An acidic protein surface poses a chemical problem for any binder. Carboxylates are well solvated, and covering them costs energy that must be repaid by salt bridges, hydrogen bonds or close packing. The site considered here, mostly loops rich in aspartate and glutamate beside a short stretch of helix, belongs to Immunity protein 8 from Balneolaceae. The sequence used may represent a single domain.

Target: MDKVFKRSYKIPLYSGRLYVVLCESLKEAQSELGLEFEAYGPLEDYDGGCFQRGNKYYIMLEHNPEPGVIAHECKHFVNHVFVTCGVELDRFNDEAECYLLGWAVEKSHNTIDKFKDEQ

Starting binder, a 126-residue nanobody: QVQLVESGGGLVQAGDSLRLSCAASGRTSSIKAIGWFRQALGKEREFVAVIRWKTGRGYYTDSVKGRFTISRDNAKNTVYLQMNSLKPEDTAVYYCARAWHFSPEDRSNLYAYGYWGQGTQVTVSS

Predicted structure:
């Protein structure tokens, strides 16, 4: 079976695409996808990651990730999109942030479900 | 429920060794990392060491490198902290902690650790 499984989704209202990538490690994902990840430590020691290459955004997860990891990486994704688009965070006017976050979490789960269906 | 039980603390003299144990129980099939933090009287809880479960690699705060060694026993879901060449400044309550998320750069972030033991006292007299 595929060790790296991915799906992509057009980001609503913002330019670019989200790639949700399921892998055993970031090292495996780097090798299979031909991507270069800058990291503080060894790639096999990361539980997940969030990266940007131009208008492509990557969320890297294990195949059955803890819910907190999904939330963690999805929040990084939202921040990347907002920085790229010049949107500032505003804790008193945060619905755009919340909806994009919810969308990313939903697509992460959709990808995990598709992976399970293809096993 | 996840539980963490520390043991092995005590009173020793400077230069002595101690070995702390942390037995994990409950949901053990998805351990990401287990580590040790310590809190001296009147001080904030600080990172000591953590072991990445998948790789067995240990990470240490600078003040204990070369003196402390973290290791694991996968079969027993137990983590050990071997503390050699103990100094009075190592005196603290030592807490075992289990991470829900691990990355090398965030290894010392208290918020990445969702389950904590009750702590074991280590006292190093001069």
């Amino acid at each position: 079976m595929d060790k790296v499984f991915k799906r992509s989704y057009k980001i609503p209202l913002y330019s670019g695409r989200l790639y949700v990538v399921l892998c055993e490690s970031l090292k495996e994902a780097q090798s299979e996808l031909g991507l270069e990840f800058e990291a503080y430590g060894p790639l096999e020691d990361y539980d997940g990651g969030c990266f940007q290459r131009g208008n492509k955004y990557y969320i890297m997860l294990e195949h059955n990730p803890e819910p907190g990891v999904i939330a963690h990486e999805c929040k990084h994704f939202v921040n990347h999109v907002f920085v790229t688009c010049g949107v500032e965070l505003d804790r008193f006017n945060d619905e755009a942030e919340c909806y994009l976050l919810g969308w990313a979490v939903e697509k992460s789960h959709n990808t995990i479900d598709k992976f399970k269906d293809e096993q | 429920q996840v539980q963490l039980v520390e043991s092995g603390g005590g009173l020793v003299q400077a230069g002595d060794s101690l070995r702390l144990s942390c037995a994990a129980s409950g949901r053990t099939s998805s351990i990401k990392a287990i580590g040790w933090f310590r809190q001296a009287l009147g001080k904030e809880r600080e990172f000591v060491a953590v072991i990445r479960w998948k790789t067995g690699r240990g990470y240490y705060t600078d003040s204990v490198k070369g003196r402390f060694t973290i290791s694991r026993d996968n079969a027993k879901n137990t983590v050990y902290l071997q503390m050699n060449s103990l100094k009075p400044e190592d005196t603290a309550v030592y807490y075992c902690a289990r991470a829900w998320h691990f990355s090398p750069e965030d290894r010392s972030n208290l918020y990445a650790y969702g389950y904590w033991g009750q702590g074991t006292q280590v006292t190093v007299s001069s």

All structures and outcomes below came from computational prediction, and real binding may differ. Residues are numbered sequentially along each chain, without an antibody numbering scheme.

In the starting model, the nanobody's three binding loops all reached the target. CDR1 lay by target D47, E62 and E66, while CDR2 gathered around E44 and D45. CDR3 ran from the target's helical G68, V69 and H72 to the loop spanning Y40 to D47. Each candidate was made from the best design so far, called the baseline, and compared with it.

## Candidate 1: Y59G

The CDR2 replacement Y59G was predicted to bind far more weakly than the starting design. Binder Y59 had packed against target D45 and hydrogen-bonded to it. Glycine has no side chain for either job and also makes a backbone more flexible. The candidate could not be placed reliably on the target, which suggested that the tyrosine helped anchor it. The baseline was unchanged.

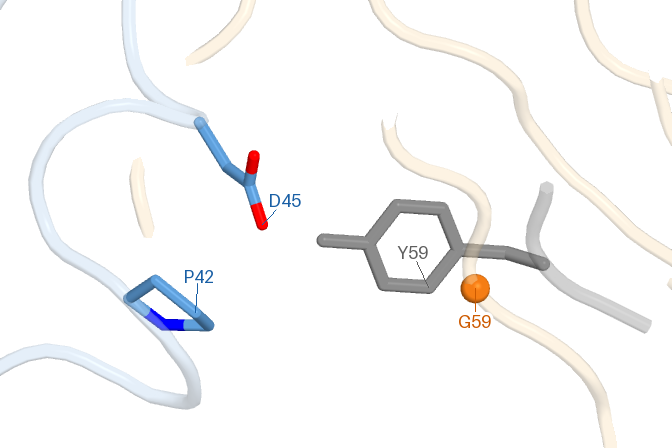
Y59G near target P42 and D45, with the old side chain in gray, the new residue in orange and target residues in blue. In every panel, a dashed line is a polar contact in that particular model; the text counts only contacts that most of the models share.

## Candidate 2: Y111F/A112I

With Y111F/A112I in CDR3, the design came out ahead in the prediction. Neither position made lasting contact with the target before or after, but the interface shifted elsewhere. Binder R52 exchanged its salt bridge with target D47 for one with E62 and gained a hydrogen bond to the D45 backbone. Binder H101 left target H72 and hydrogen-bonded to D47, while binder K32 stopped packing against D47.

The more hydrophobic pair may have altered how CDR3 sat on the nanobody, although neither replacement could be credited alone. Both entered the baseline.

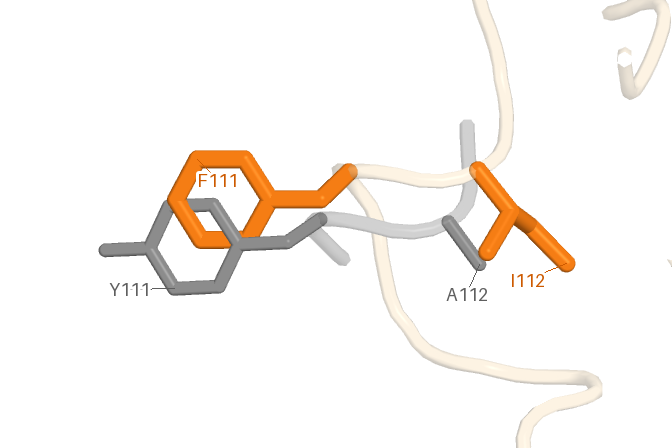
Y111F/A112I, with no target residue near enough to be drawn.

## Candidate 3: R52Y

R52Y, in CDR2, was predicted to bind more tightly. Tyrosine kept the arginine's packing against target D45 but gave up the hydrogen bond to that residue's backbone and the salt bridge with E62. Meanwhile, binder K32 gained packing and a salt bridge with target D47, and binder K54 paired with target E24.

Removing a positive charge opposite an acidic surface can seem costly. Here the arginine may have crowded the nearby lysines or competed with them for carboxylates. Y52 was carried forward.

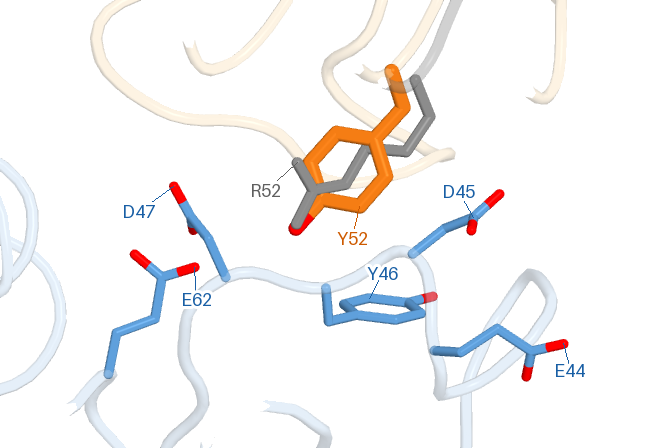
R52Y beside target E44, D45, Y46, D47 and E62.

## Candidate 4: R107Y

The prediction put the CDR3 replacement R107Y ahead of the baseline. The arginine had only grazed target Y40, and the tyrosine found no consistent partner on the target. Binder P104 also lost its packing against Y40. These contacts did not explain the gain, which may have arisen within the binder's own loop. Y107 joined the baseline.

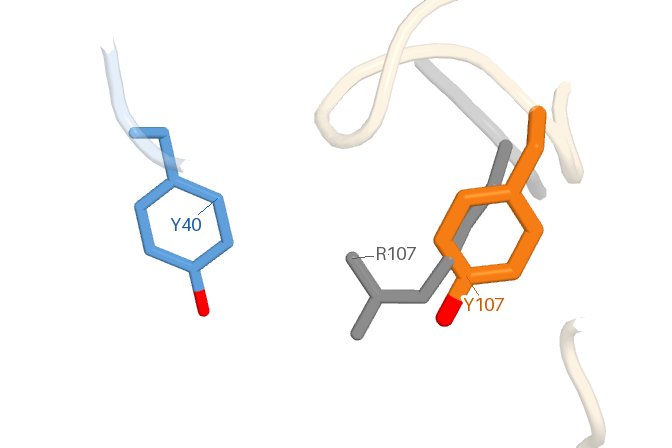
R107Y near target Y40.

## Candidate 5: R57K/R98L

R57K/R98L fell far behind in the prediction, with no dependable model of the complex. In CDR2, R57 had packed against target P42 and D45 and formed salt bridges with E44 and D45. In CDR3, R98 had paired with target E66.

Lysine keeps the charge but lacks the broad guanidinium group that helps arginine span neighboring carboxylates, and leucine cannot form a salt bridge at all. Either loss could have been responsible, and both arginines were retained.

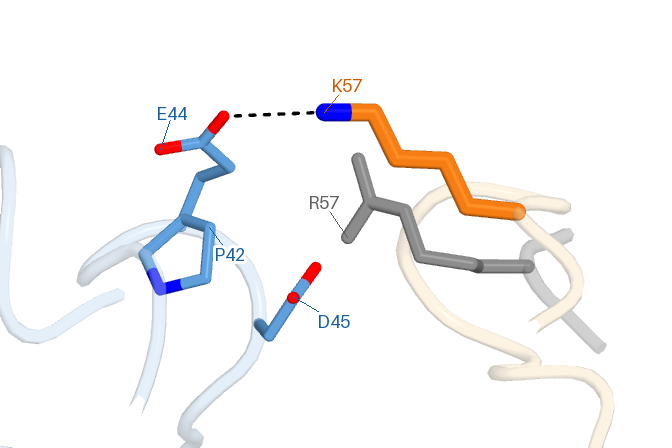
The R57K replacement beside target P42, E44 and D45.

## Candidate 6: F102T

F102T, in CDR3, was predicted to bind much worse. Binder F102 had packed its ring against target D45 while its main chain hydrogen-bonded to D47, including to that residue's backbone. Threonine preserved those bonds and added others to the backbone of D45 and D47. However, the packing against D45 disappeared, as did that of binder S103 against target Y46.

Extra hydrogen bonds apparently could not make up for the fit of the ring, so phenylalanine stayed.

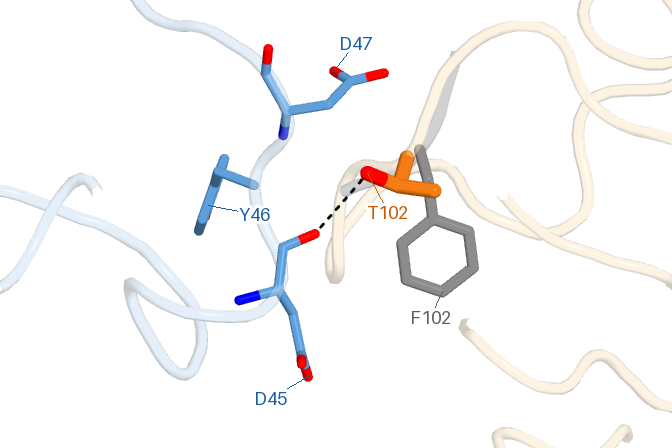
F102T against target D45, Y46 and D47.

## Candidate 7: E105Q

E105Q, also in CDR3, came out about level in the prediction. The glutamate had packed against target Y40 and Y46 and hydrogen-bonded to the Y40 backbone. Glutamine still packed against Y40, but its contact with Y46 became a hydrogen bond and the backbone bond was lost. The negative charge seemed to matter little among these aromatic neighbors. The baseline kept E105.

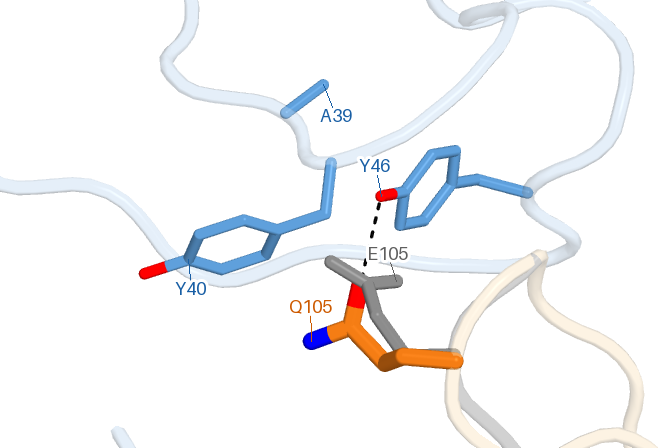
E105Q near target A39, Y40 and Y46.

## Candidate 8: P104Y

Much weaker binding was predicted for P104Y. This CDR3 proline had nestled against target G41, D45 and Y46, whereas tyrosine only brushed Y40, Y46 and C50 in an altered pose. Binder Y59 lost its packing against target D45, and binder S103 lost its packing against Y46. The larger side chain probably did not fit the space, and the loop also lost proline's backbone constraint. P104 remained.

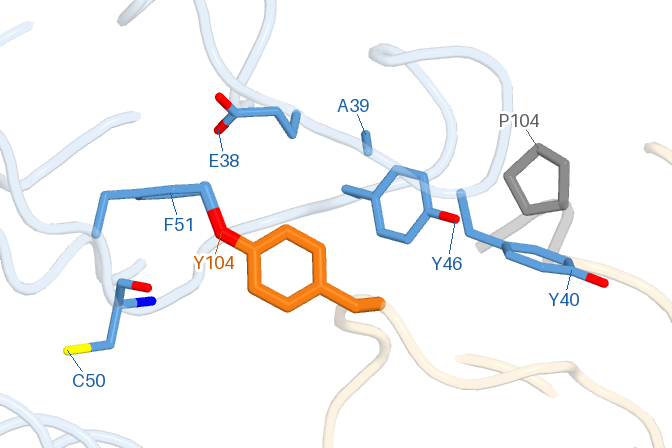
P104Y, with the old binder laid onto the new pose, among target E38, A39, Y40, Y46, C50 and F51.

## Candidate 9: Y52R

Y52R, which restored the original CDR2 residue, was predicted to bind more weakly. Arginine again packed against target D45, hydrogen-bonded to its backbone and paired with E62. Binder K32 lost both its packing and its salt bridge with target D47, and picked up packing against E66.

This mirrored the earlier result and supported the inference that R52 made its contacts at the expense of K32. The baseline kept Y52.

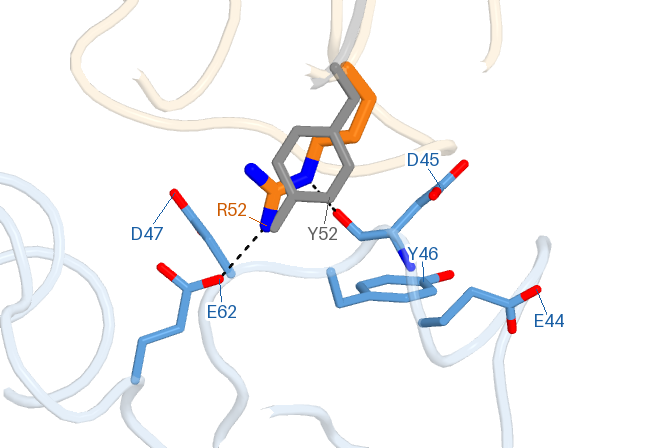
Y52R beside target E44, D45, Y46, D47 and E62.

## Candidate 10: E105F

E105F made no appreciable difference to predicted binding. Phenylalanine packed against target Y40 but lost the glutamate's hydrogen bond to the Y40 backbone and its packing against Y46. Binder P104 regained contact with Y40. Acidic, amide and aromatic side chains had now fared alike here, suggesting a tolerant position where some contact with Y40 sufficed. E105 was left in place.

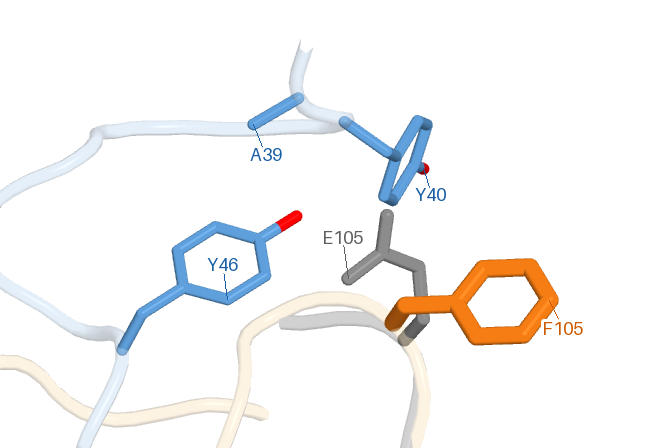
E105F near target A39, Y40 and Y46.

## Candidate 11: T55S

The CDR2 replacement T55S was predicted to bind about as well as the baseline. Serine kept the hydrogen bond to target D45 but, lacking threonine's methyl group, no longer packed against E44 and D45. Binder R57 also lost its packing against D45, while binder H101 gained packing against target V69. The methyl group thus appeared dispensable, though with no gain the baseline kept T55.

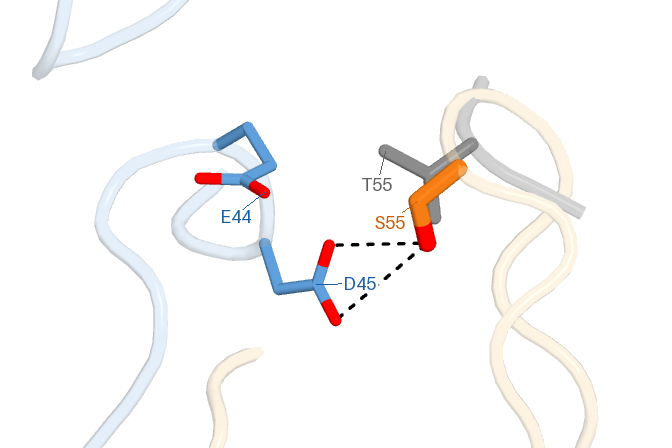
T55S beside target E44 and D45.

## Candidate 12: P104H

In the prediction, P104H finished far behind. Histidine retained all of the proline's packing partners, target G41, D45 and Y46. It also reached P42 and hydrogen-bonded to D45 through both side chain and backbone.

The contacts alone did not account for the loss. Since tyrosine had also fared badly, proline's compact shape or its restraint of CDR3 probably mattered more than added interactions. Proline was retained.

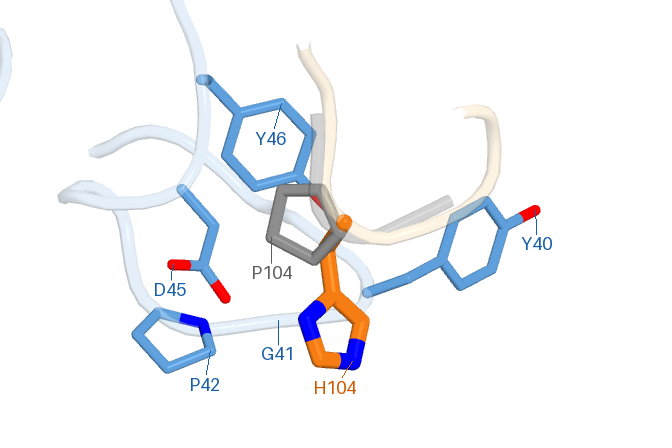
P104H among target Y40, G41, P42, D45 and Y46.

## Candidate 13: Y59K

Y59K was predicted to bind far worse. Although lysine could in principle pair with target D45, it made no stable contact with the target, and the tyrosine's packing and hydrogen bond were both lost. Binder K32 also lost its salt bridge with target D47. As with glycine, the likely shortcoming was the absence of a rigid ring holding a hydroxyl against D45. Y59 stayed.

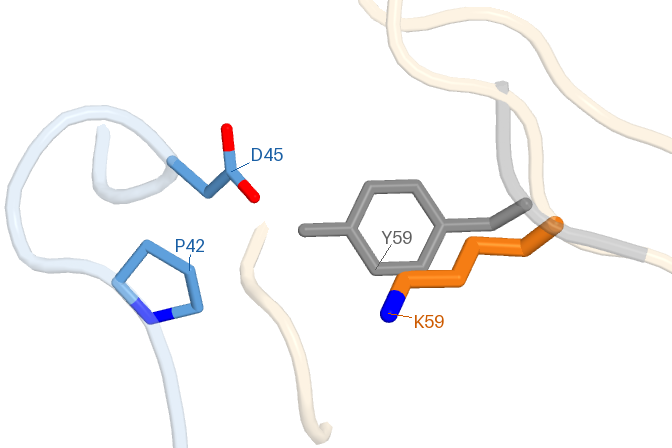
Y59K near target P42 and D45.

## Candidate 14: S30T/F102E

S30T/F102E came out far behind in the prediction, and its position on the target was uncertain. In the baseline, S30 of CDR1 made only glancing contact with target E66, whereas F102 lay directly against D45 and D47. Glutamate at 102 would remove the ring and set a negative charge beside those aspartates. That made it the likelier cause, although S30T was never tested alone. Neither replacement was kept.

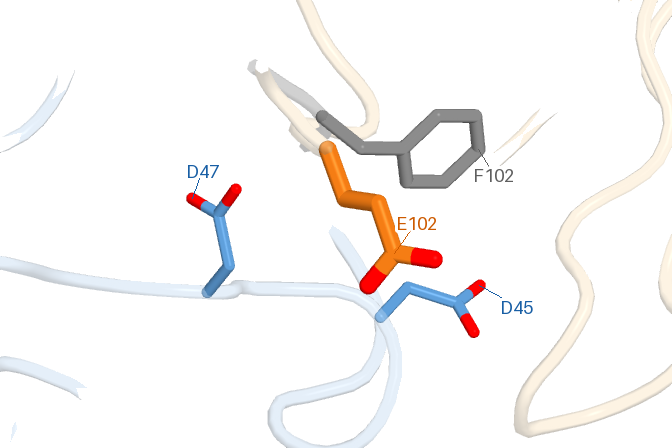
The F102E replacement beside target D45 and D47.

## Candidate 15: Y52W/Y59N

For Y52W/Y59N, the prediction was much weaker binding, with no well-defined pose. Both CDR2 tyrosines had packed against target D45, and Y59 had also hydrogen-bonded to it. Tryptophan may have been too bulky, and asparagine too short to reach. The other results at position 59 suggested that losing that tyrosine could suffice, so the effect of W52 remained unknown. The baseline stood.

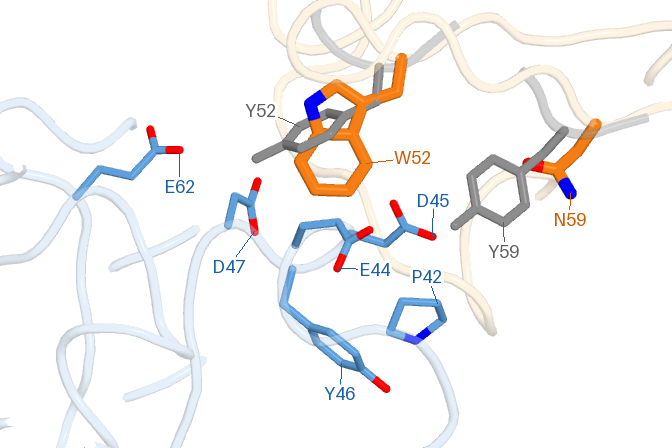
Y52W/Y59N near target P42, E44, D45, Y46, D47 and E62.

## Candidate 16: F102Y

F102Y was predicted to bind far more weakly. Tyrosine reproduced the packing against target D45 and the main-chain hydrogen bonds to D47, and the only contact lost was the packing of binder Y59 against D45. So small a change in contacts explained little. The added hydroxyl may have been crowded or poorly solvated, which, together with the threonine result, pointed to a need for a large nonpolar side chain of closely matched shape. F102 was retained.

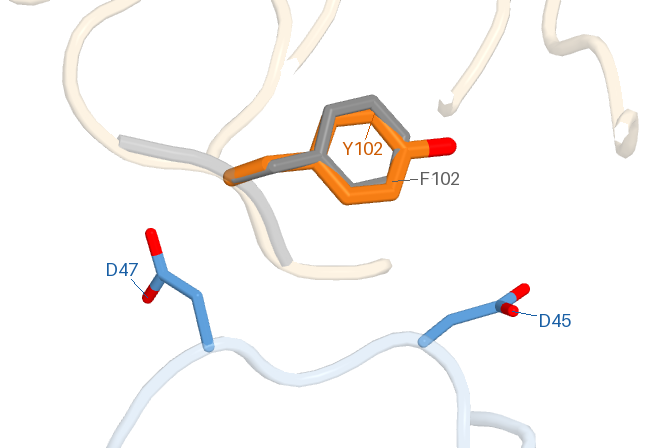
F102Y against target D45 and D47.

## The resulting design

The best design was candidate 4, carrying R52Y/R107Y/Y111F/A112I. It was predicted to bind far better than the starting nanobody, although its modelled interface was only moderately confident.

Final sequence: QVQLVESGGGLVQAGDSLRLSCAASGRTSSIKAIGWFRQALGKEREFVAVIYWKTGRGYYTDSVKGRFTISRDNAKNTVYLQMNSLKPEDTAVYYCARAWHFSPEDYSNLFIYGYWGQGTQVTVSS

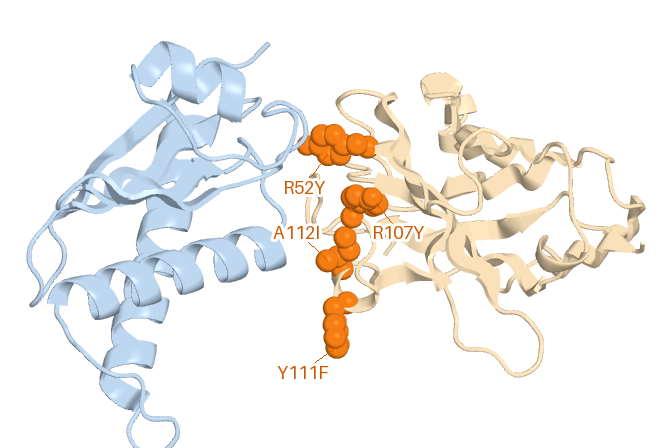
The whole final complex, with the target in pale blue, the binder in pale orange and the side chains that differ from the start as orange spheres.

The predictions favored a binder that enclosed target D45 with closely fitting side chains and held D47 through main-chain hydrogen bonds. The most demanding binder positions were 59, 102 and 104. They favored, respectively, a tyrosine that packed and hydrogen-bonded, a phenylalanine with no polar addition, and a compact proline against target G41, D45 and Y46. Tyrosine was preferred to arginine at 52.

Positive charges surrounded this center. Binder K32 paired with target D47 and E62, K54 with E62, R57 with E44 and D45, and R98 with E66, while binder W100 covered the helical G68 and V69. None of these binder residues was tested alone. Position 55 accepted either small hydroxyl side chain, and 105 tolerated varied chemistry. Tyrosine at 107 and the F111/I112 pair were favored without steady contact with the target.

The predictions argued against giving up Y59, putting polar groups at 102, enlarging 104, or replacing R57 and R98 together. They also argued against adding positive charge merely because the target was acidic, or trading a close fit for extra hydrogen bonds.